Antibody Fv design against a Herpetosiphon DUF1905 domain-containing protein

Target sequence: MIIEITGPIWFWKGPAPWYFVTVPAEESSTIKAIAGLVTYGWGVIPAQVQIGKTRWSTSLIPKDGLYLVPIKKTIRLAEQLNEGDEVTLQLEIGE

Starting Fv, numbered sequentially along each chain: VH: EVQLVESGGGLMRPGGSLKLSCAASGFDFDDYRMSWVRQTPEKRLEWVAYISRDGSPTYYADTEKGRFTISRDNAKNTLYLQLSSLKIEDTAMYYCVRRAKRSSHFEYWGQGTSVTVSS VL: DIKMTQSPSSMYASLGERVTFTCKASQDIYKYLSWFQQRPGKSPKTLIYRASKLADGVPSRFSGSGSGQDYSLTISSLEYEDMGVYFCLQDLLTPYTFGGGTKLELK

Here is the predicted structure of the unmutated complex.
């Protein structure tokens, strides 16, 4: 499954702060439906992610019926991304 | 004008090797994911391989397990398919396919190059 | 693997008729379905993607519909150049799989 999503980078202020982009509801429902075919374990989905020219591996995090894409610091620095920036990213899920 | 031109097909014996090429022009080749698709003599279409924009990741149909290698040279605007350990059932027309930039759908098909494997 | 079934294997129609092709997936494919036309001796040409989106340069007489496991391609008024074989494809999960095709012939 290969999809493109667009959304703002947002910051979670919890005890382990992190930056995310939310996968929209339609795409999240599709990912959930195929999750048993692609997951390493309970509730996490391996994905290849690309923003601009930067590509990396991560796991999609389930939250509130949607999936979140974690955006790690090295990626934010490489693509000059900040909280609130609208980004377009591509997800490759499954083989 | 978008063009995809496959070449390198031919007549081969079982167990042989062959490298197919797809020359791309009229678009920014390194912006696009690519696939190979083949059409059997029975006219069935079979997806063969996928490659991402910068050459990784790659994915293959199960029937090609370990025998075929997809690659690309973005400096030369060229997609490749290395066929190894050829079998009679690999006889097909091989198409280079550009995947659409946003949706990744199978957007543009090349002219095809013919591969025949017979004893 | 997701199996795509197209039936029948061939159809006959007259110029100006409305023609509908069907494609059934072995599981829900969430509209990750494309339609292709292959004219005799030519490579396939993309008509529809994401079940209902018209590819660039494709005439508006072509339309796609469906959801879940059941998808359709419609030609609103058949023209002579529409003769050929029509294939569906799912691109949700690898391996990506095609239907067996439906040949459209002039009556």

All structures and changes in binding are a computational model's predictions, not measurements.

Step 1. The first substitution was light-chain L92→P in CDR-L3, made on the starting design as the initial template. That design had no reliable placement on the target, so the leucine's contacts were unknown. In the prediction, the substitution seemed to hurt binding, and L92 was kept. The variant could not be placed with confidence either. Proline removes a backbone NH and restricts a loop's shape, but no contacts were available to support that explanation.

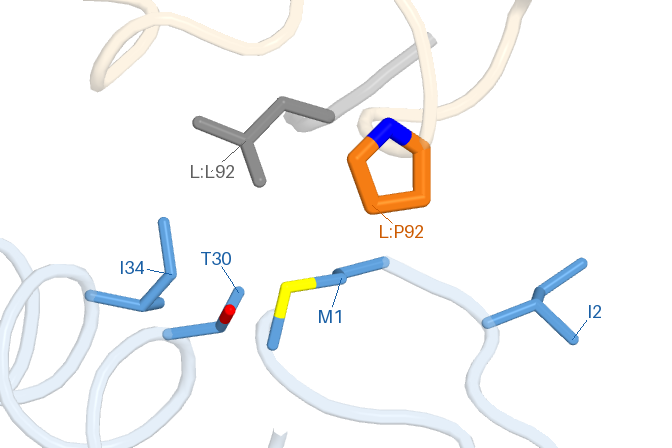
Light-chain L92→P with target M1, I2, T30 and I34, showing the old side chain in gray, the new one in orange and target residues in blue. Only one of the repeated predictions is pictured each time, with dashes for its possible hydrogen bonds; the text follows the consensus of the predictions, so the two can differ.

Step 2. Heavy-chain R33→V in CDR-H1 was combined with heavy-chain Y59→L in CDR-H2. Neither original residue had a known partner on the target. According to the model, the pair likely diminished binding, and the template stayed as it was. The pose remained uncertain. A charged group and an aromatic ring had both given way to smaller aliphatic side chains, and their effects could not be separated.

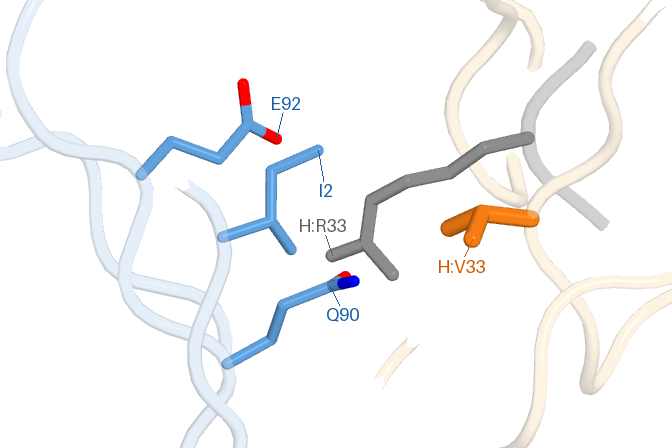
Heavy-chain R33→V with target I2, Q90 and E92.

Step 3. Heavy-chain P57→R in CDR-H2 was made together with heavy-chain R102→H in CDR-H3, again at positions with no dependable contacts. Following these substitutions, predicted binding was enhanced, and the variant became the template. The Fv now had a defined pose. Heavy-chain R57 lay against target Q48 and E92 and formed a salt bridge with E92, while heavy-chain H102 rested on target E4 and hydrogen-bonded to it. Both side chains plausibly suited these exposed strand glutamates, though neither could be credited alone.

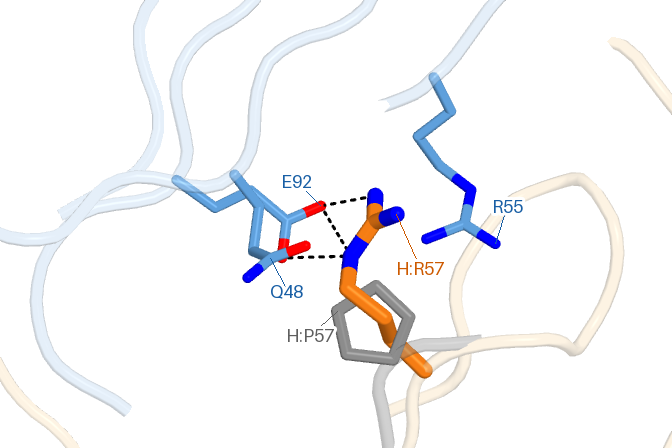
Heavy-chain P57→R with target Q48, R55 and E92.

Step 4. Heavy-chain S104→G in CDR-H3 was paired with light-chain Y30→F in CDR-L1. The serine had packed against target I2, and the tyrosine against T30 and A33 of a target helix. The pair seemed not to matter for modelled binding and was not carried forward. Light-chain F30 kept the helix contacts, suggesting that they needed no hydroxyl. Heavy-chain G104 only grazed I2, and heavy-chain Y50 lost its packing there, but light-chain R50 gained a hydrogen bond to the I2 backbone. These changes may have offset one another.

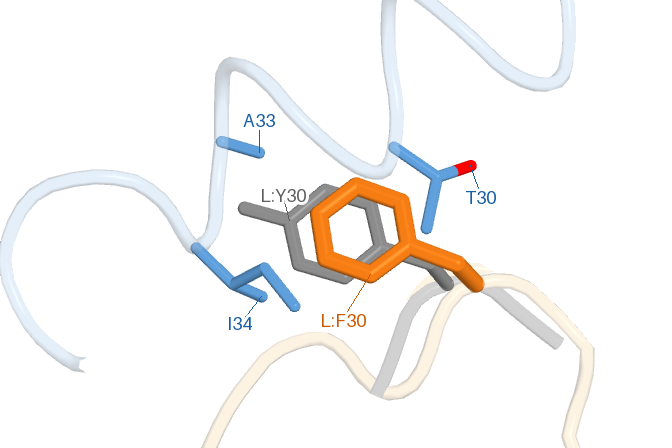
Light-chain Y30→F with target T30, A33 and I34.

Step 5. Heavy-chain R53→Q replaced a CDR-H2 arginine that hydrogen-bonded to target Q50 and Q90. The model indicated that this likely enhanced binding, and it entered the template. The glutamine kept the bond to Q50 but not the one to Q90, so added contacts did not account for the gain. Target R55 lay nearby, and a neutral amide may have relieved repulsion between the arginines while still pairing with Q50.

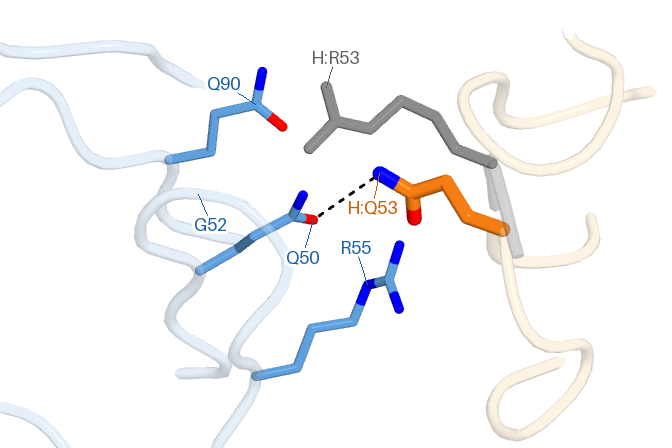
Heavy-chain R53→Q with target Q50, G52, R55 and Q90.

Step 6. Heavy-chain H102→S shortened the side chain that both packed against target E4 and hydrogen-bonded to it. Afterwards, predicted binding was essentially unaltered, so the template retained H102. The serine preserved the hydrogen bond without the packing. Elsewhere, heavy-chain Y50 came to rest on target E92, and heavy-chain D54 lost a salt bridge with target R55. A hydrogen-bonding partner for E4 appeared sufficient here, with or without a ring.

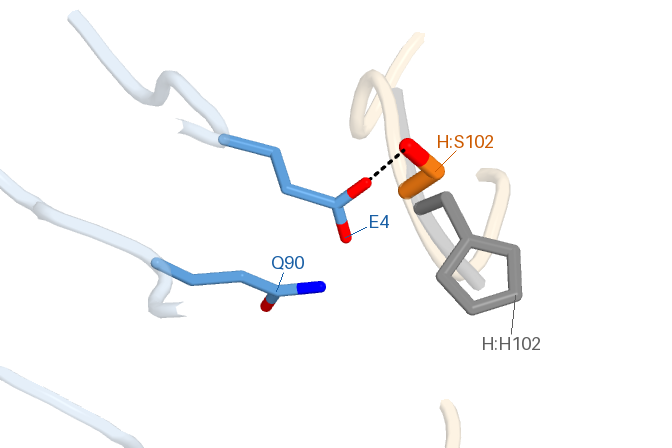
Heavy-chain H102→S with target E4 and Q90.

Step 7. Light-chain Y32→G removed a CDR-L1 side chain that lay against target M1 and I3. In the model, this seemed to hurt binding severely, and it was discarded. The Fv no longer had a trustworthy pose. The ring had probably anchored the light chain on these hydrophobic residues at the start of the target's first strand. Glycine offered them no side chain and may also have loosened the loop.

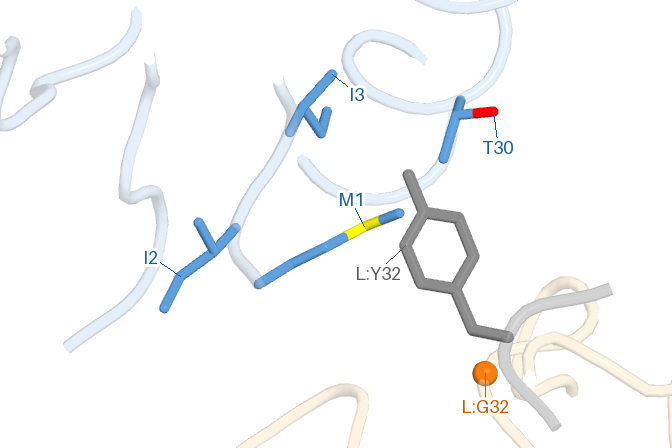
Light-chain Y32→G with target M1, I2, I3 and T30.

Step 8. Light-chain Y32→Q put an amide in place of the same ring, which in the template covered target M1 and I3. By the model's account, this likely diminished binding, and Y32 remained. The glutamine only brushed target M1 and T30. Heavy-chain S104 gained a hydrogen bond to the target I2 backbone, but heavy-chain R33 and K101 lost theirs to target Q90, and heavy-chain D54 lost its salt bridge with target R55. A flexible polar side chain was probably a poor match for the hydrophobic patch, and the poorer fit may have shifted the whole Fv.

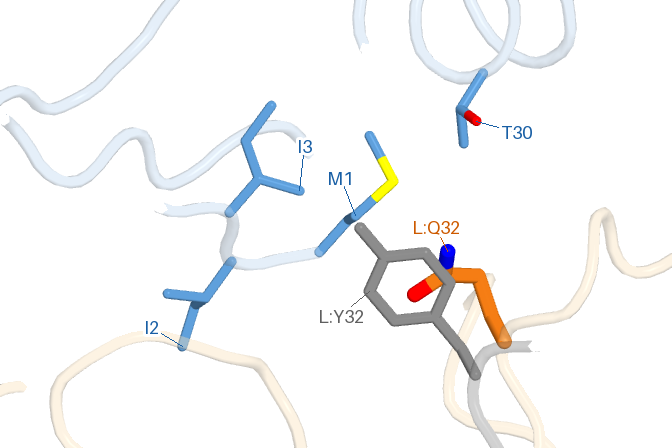
Light-chain Y32→Q with target M1, I2, I3 and T30.

Step 9. Heavy-chain Y59→F and light-chain Y32→F each removed a tyrosine hydroxyl. The first tyrosine had packed against target E95, and the second against target M1 and I3. Following the pair, computed binding was enhanced, and both joined the template. Each phenylalanine kept its predecessor's packing, and the gain came even though the salt bridge between heavy-chain D54 and target R55 was lost. The contacts did not explain the improvement or show which substitution supplied it. A fully nonpolar ring against M1 and I3 was one plausible contributor, consistent with the glycine and glutamine results.

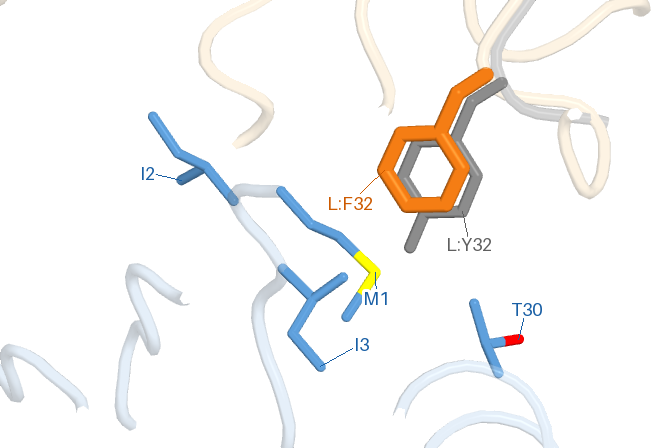
Light-chain Y32→F with target M1, I2, I3 and T30.

Step 10. Heavy-chain F59→K placed a positive charge where the ring had rested on target E95. This seemed not to matter for predicted binding, and F59 stayed. The lysine also packed against E95 but formed no salt bridge. Its aliphatic stem probably stood in for the ring, while its charge brought no evident benefit beside this terminal glutamate.

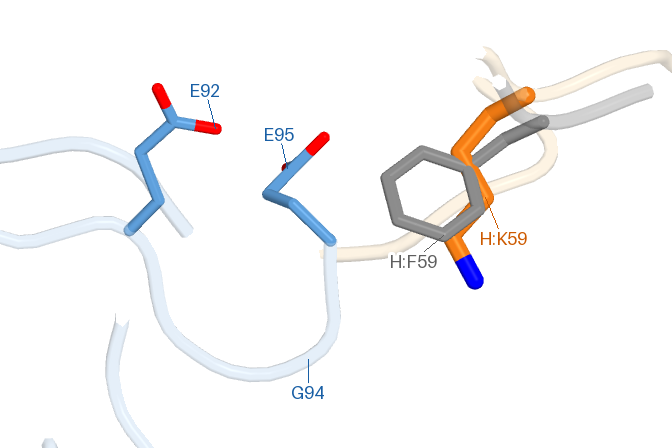
Heavy-chain F59→K with target E92, G94 and E95.

Step 11. Heavy-chain K101→Y changed a CDR-H3 residue that hydrogen-bonded to target Q90 through its own backbone. From what the model showed, this likely enhanced binding, and it was adopted into the template. The tyrosine made the same backbone bond and no new steady contact, leaving the gain unexplained. It may have steadied the loop or removed an unhelpful positive charge.

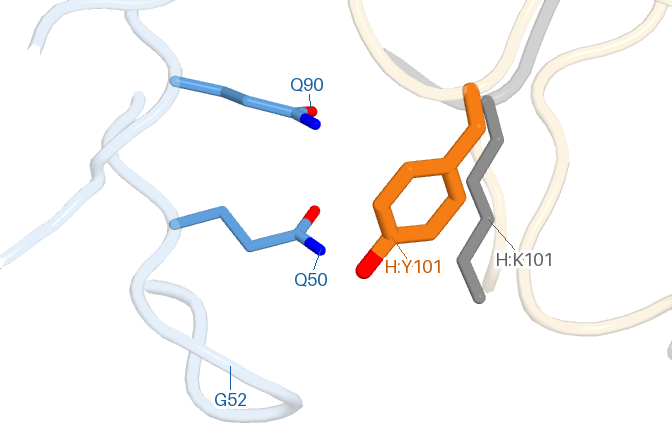
Heavy-chain K101→Y with target Q50, G52 and Q90.

Step 12. Heavy-chain R57→Y was combined with light-chain T94→R in CDR-L3. The arginine had packed against target Q48 and formed a salt bridge with target E92, while the threonine had lain against target E95 and hydrogen-bonded to its backbone. After these substitutions, predicted binding was about the same, and neither was kept. Heavy-chain Y57 retained the Q48 packing without the salt bridge, and light-chain R94 moved its packing and hydrogen bond to target G94. Heavy-chain R33 came close to the like-charged target R55, and heavy-chain Q53 stopped packing against it. Either the salt bridge was dispensable or the light-chain substitution compensated for its loss.

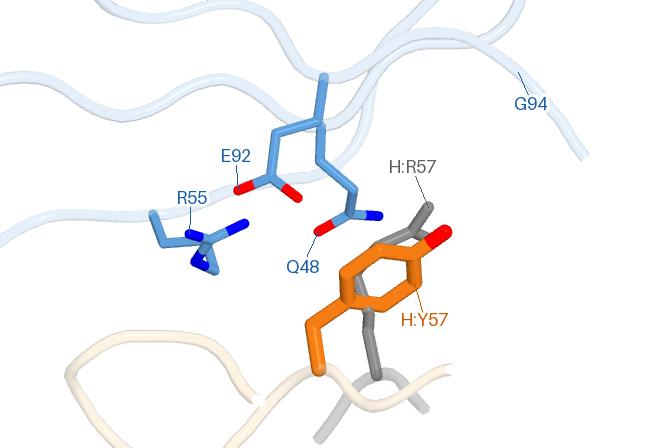
Heavy-chain R57→Y with target Q48, R55, E92 and G94.

Step 13. Heavy-chain R99→F replaced a CDR-H3 arginine that made only glancing contact with target I2. The substitution seemed to hurt modelled binding and was dropped. The phenylalanine found no consistent partner on the target, although heavy-chain Y101 gained a hydrogen bond to target Q50. So little direct contact was lost that the cause was probably indirect, perhaps a role for the arginine in shaping the loop or complementing the target's acidic residues.

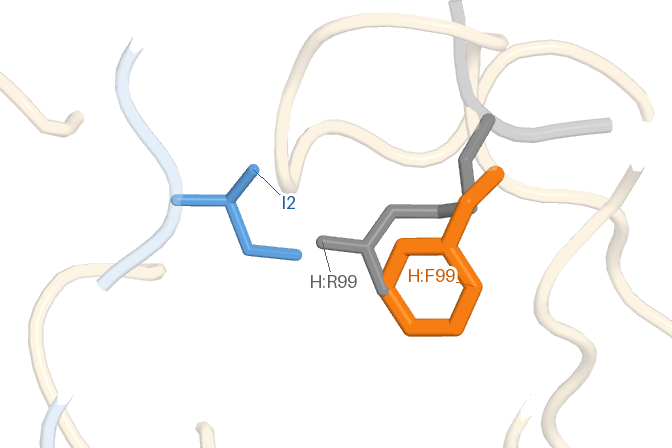
Heavy-chain R99→F with target I2.

Step 14. Heavy-chain D30→T in CDR-H1 was made with heavy-chain F59→L. The aspartate had just reached target R55, and the phenylalanine had packed against target E95. The model suggested that the pair likely enhanced binding, and the variant became the template. Heavy-chain T30 hydrogen-bonded to K53 in a target loop, and heavy-chain L59 kept the E95 packing. Heavy-chain Q53 traded its packing on target R55 for a hydrogen bond, while heavy-chain R33 drew close to that same arginine. The new hydrogen bonds may have outweighed the repulsion, but this step alone could not divide the credit.

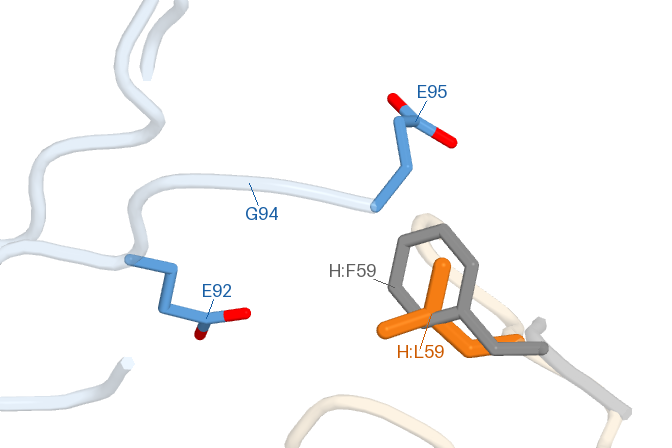
Heavy-chain F59→L with target E92, G94 and E95.

Step 15. Heavy-chain L59→F restored the ring where the leucine lay against target E95, leaving heavy-chain T30 in place. Following this substitution, predicted binding was reduced, so the template kept L59. The phenylalanine still packed against E95, but heavy-chain T30 lost its bond to target K53 and heavy-chain Y50 lost its packing on target I2. Heavy-chain Q53 packed against target R55 again, and heavy-chain R33 moved away from it. This isolated a benefit of leucine in the T30 background, possibly because the smaller side chain let the heavy chain sit more favorably.

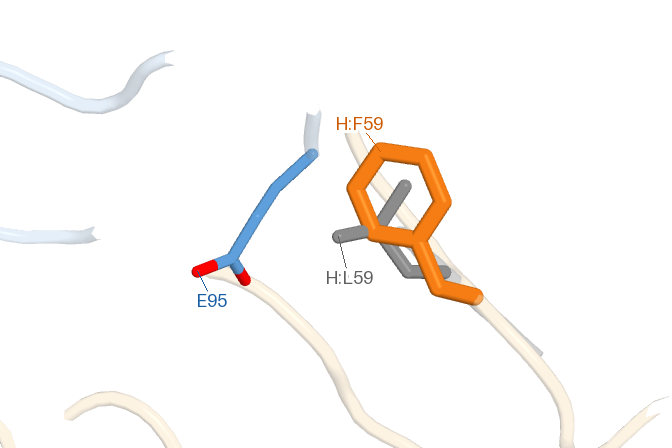
Heavy-chain L59→F with target E95.

The best design came from step 14 and carried heavy-chain D30→T, R53→Q, P57→R, Y59→L, K101→Y and R102→H, with light-chain Y32→F. Its predicted binding was far better than the starting design's, and its interface was modelled with confidence.

Final sequence: VH: EVQLVESGGGLMRPGGSLKLSCAASGFDFTDYRMSWVRQTPEKRLEWVAYISQDGSRTLYADTEKGRFTISRDNAKNTLYLQLSSLKIEDTAMYYCVRRAYHSSHFEYWGQGTSVTVSS VL: DIKMTQSPSSMYASLGERVTFTCKASQDIYKFLSWFQQRPGKSPKTLIYRASKLADGVPSRFSGSGSGQDYSLTISSLEYEDMGVYFCLQDLLTPYTFGGGTKLELK

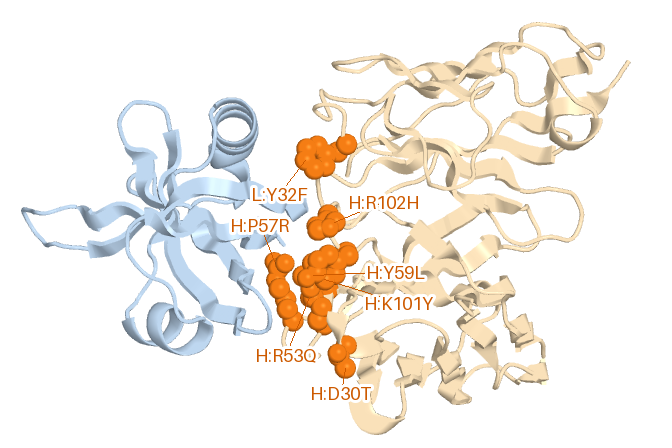
The final complex, with the target in pale blue, the Fv in pale orange and side chains that differ from the start as orange spheres.

The predictions favored hydrophobic cover for the start of the target's first strand. The clearest need was at light-chain 32, where an aromatic ring lay against target M1 and I3. Light-chain L92 added packing and a backbone-to-backbone hydrogen bond with M1, and light-chain Y30 covered the adjacent target helix. Heavy-chain R33, Y50 and S104 lay against target I2.

Across the target's polar strands, the predictions favored hydrogen-bonding partners, with positive charge near E92. Heavy-chain R33 and R57 formed salt bridges with that glutamate, though neither was tested alone. Neutral glutamine was preferred to arginine at heavy-chain 53, facing target Q50 and R55. Tyrosine was preferred to lysine at heavy-chain 101, whose backbone met target Q90, and either histidine or serine served at heavy-chain 102 against target E4. At the edges, heavy-chain T30 and D31 engaged target K53, while heavy-chain L59 and light-chain T94 lay against target E95.

The predictions argued against glycine or glutamine at light-chain 32, phenylalanine at heavy-chain 99, and phenylalanine at heavy-chain 59 once T30 was present. Proline at light-chain 92 and valine at heavy-chain 33 were also best avoided, on weaker evidence, since both were tried without a reliable pose and the valine only alongside another substitution.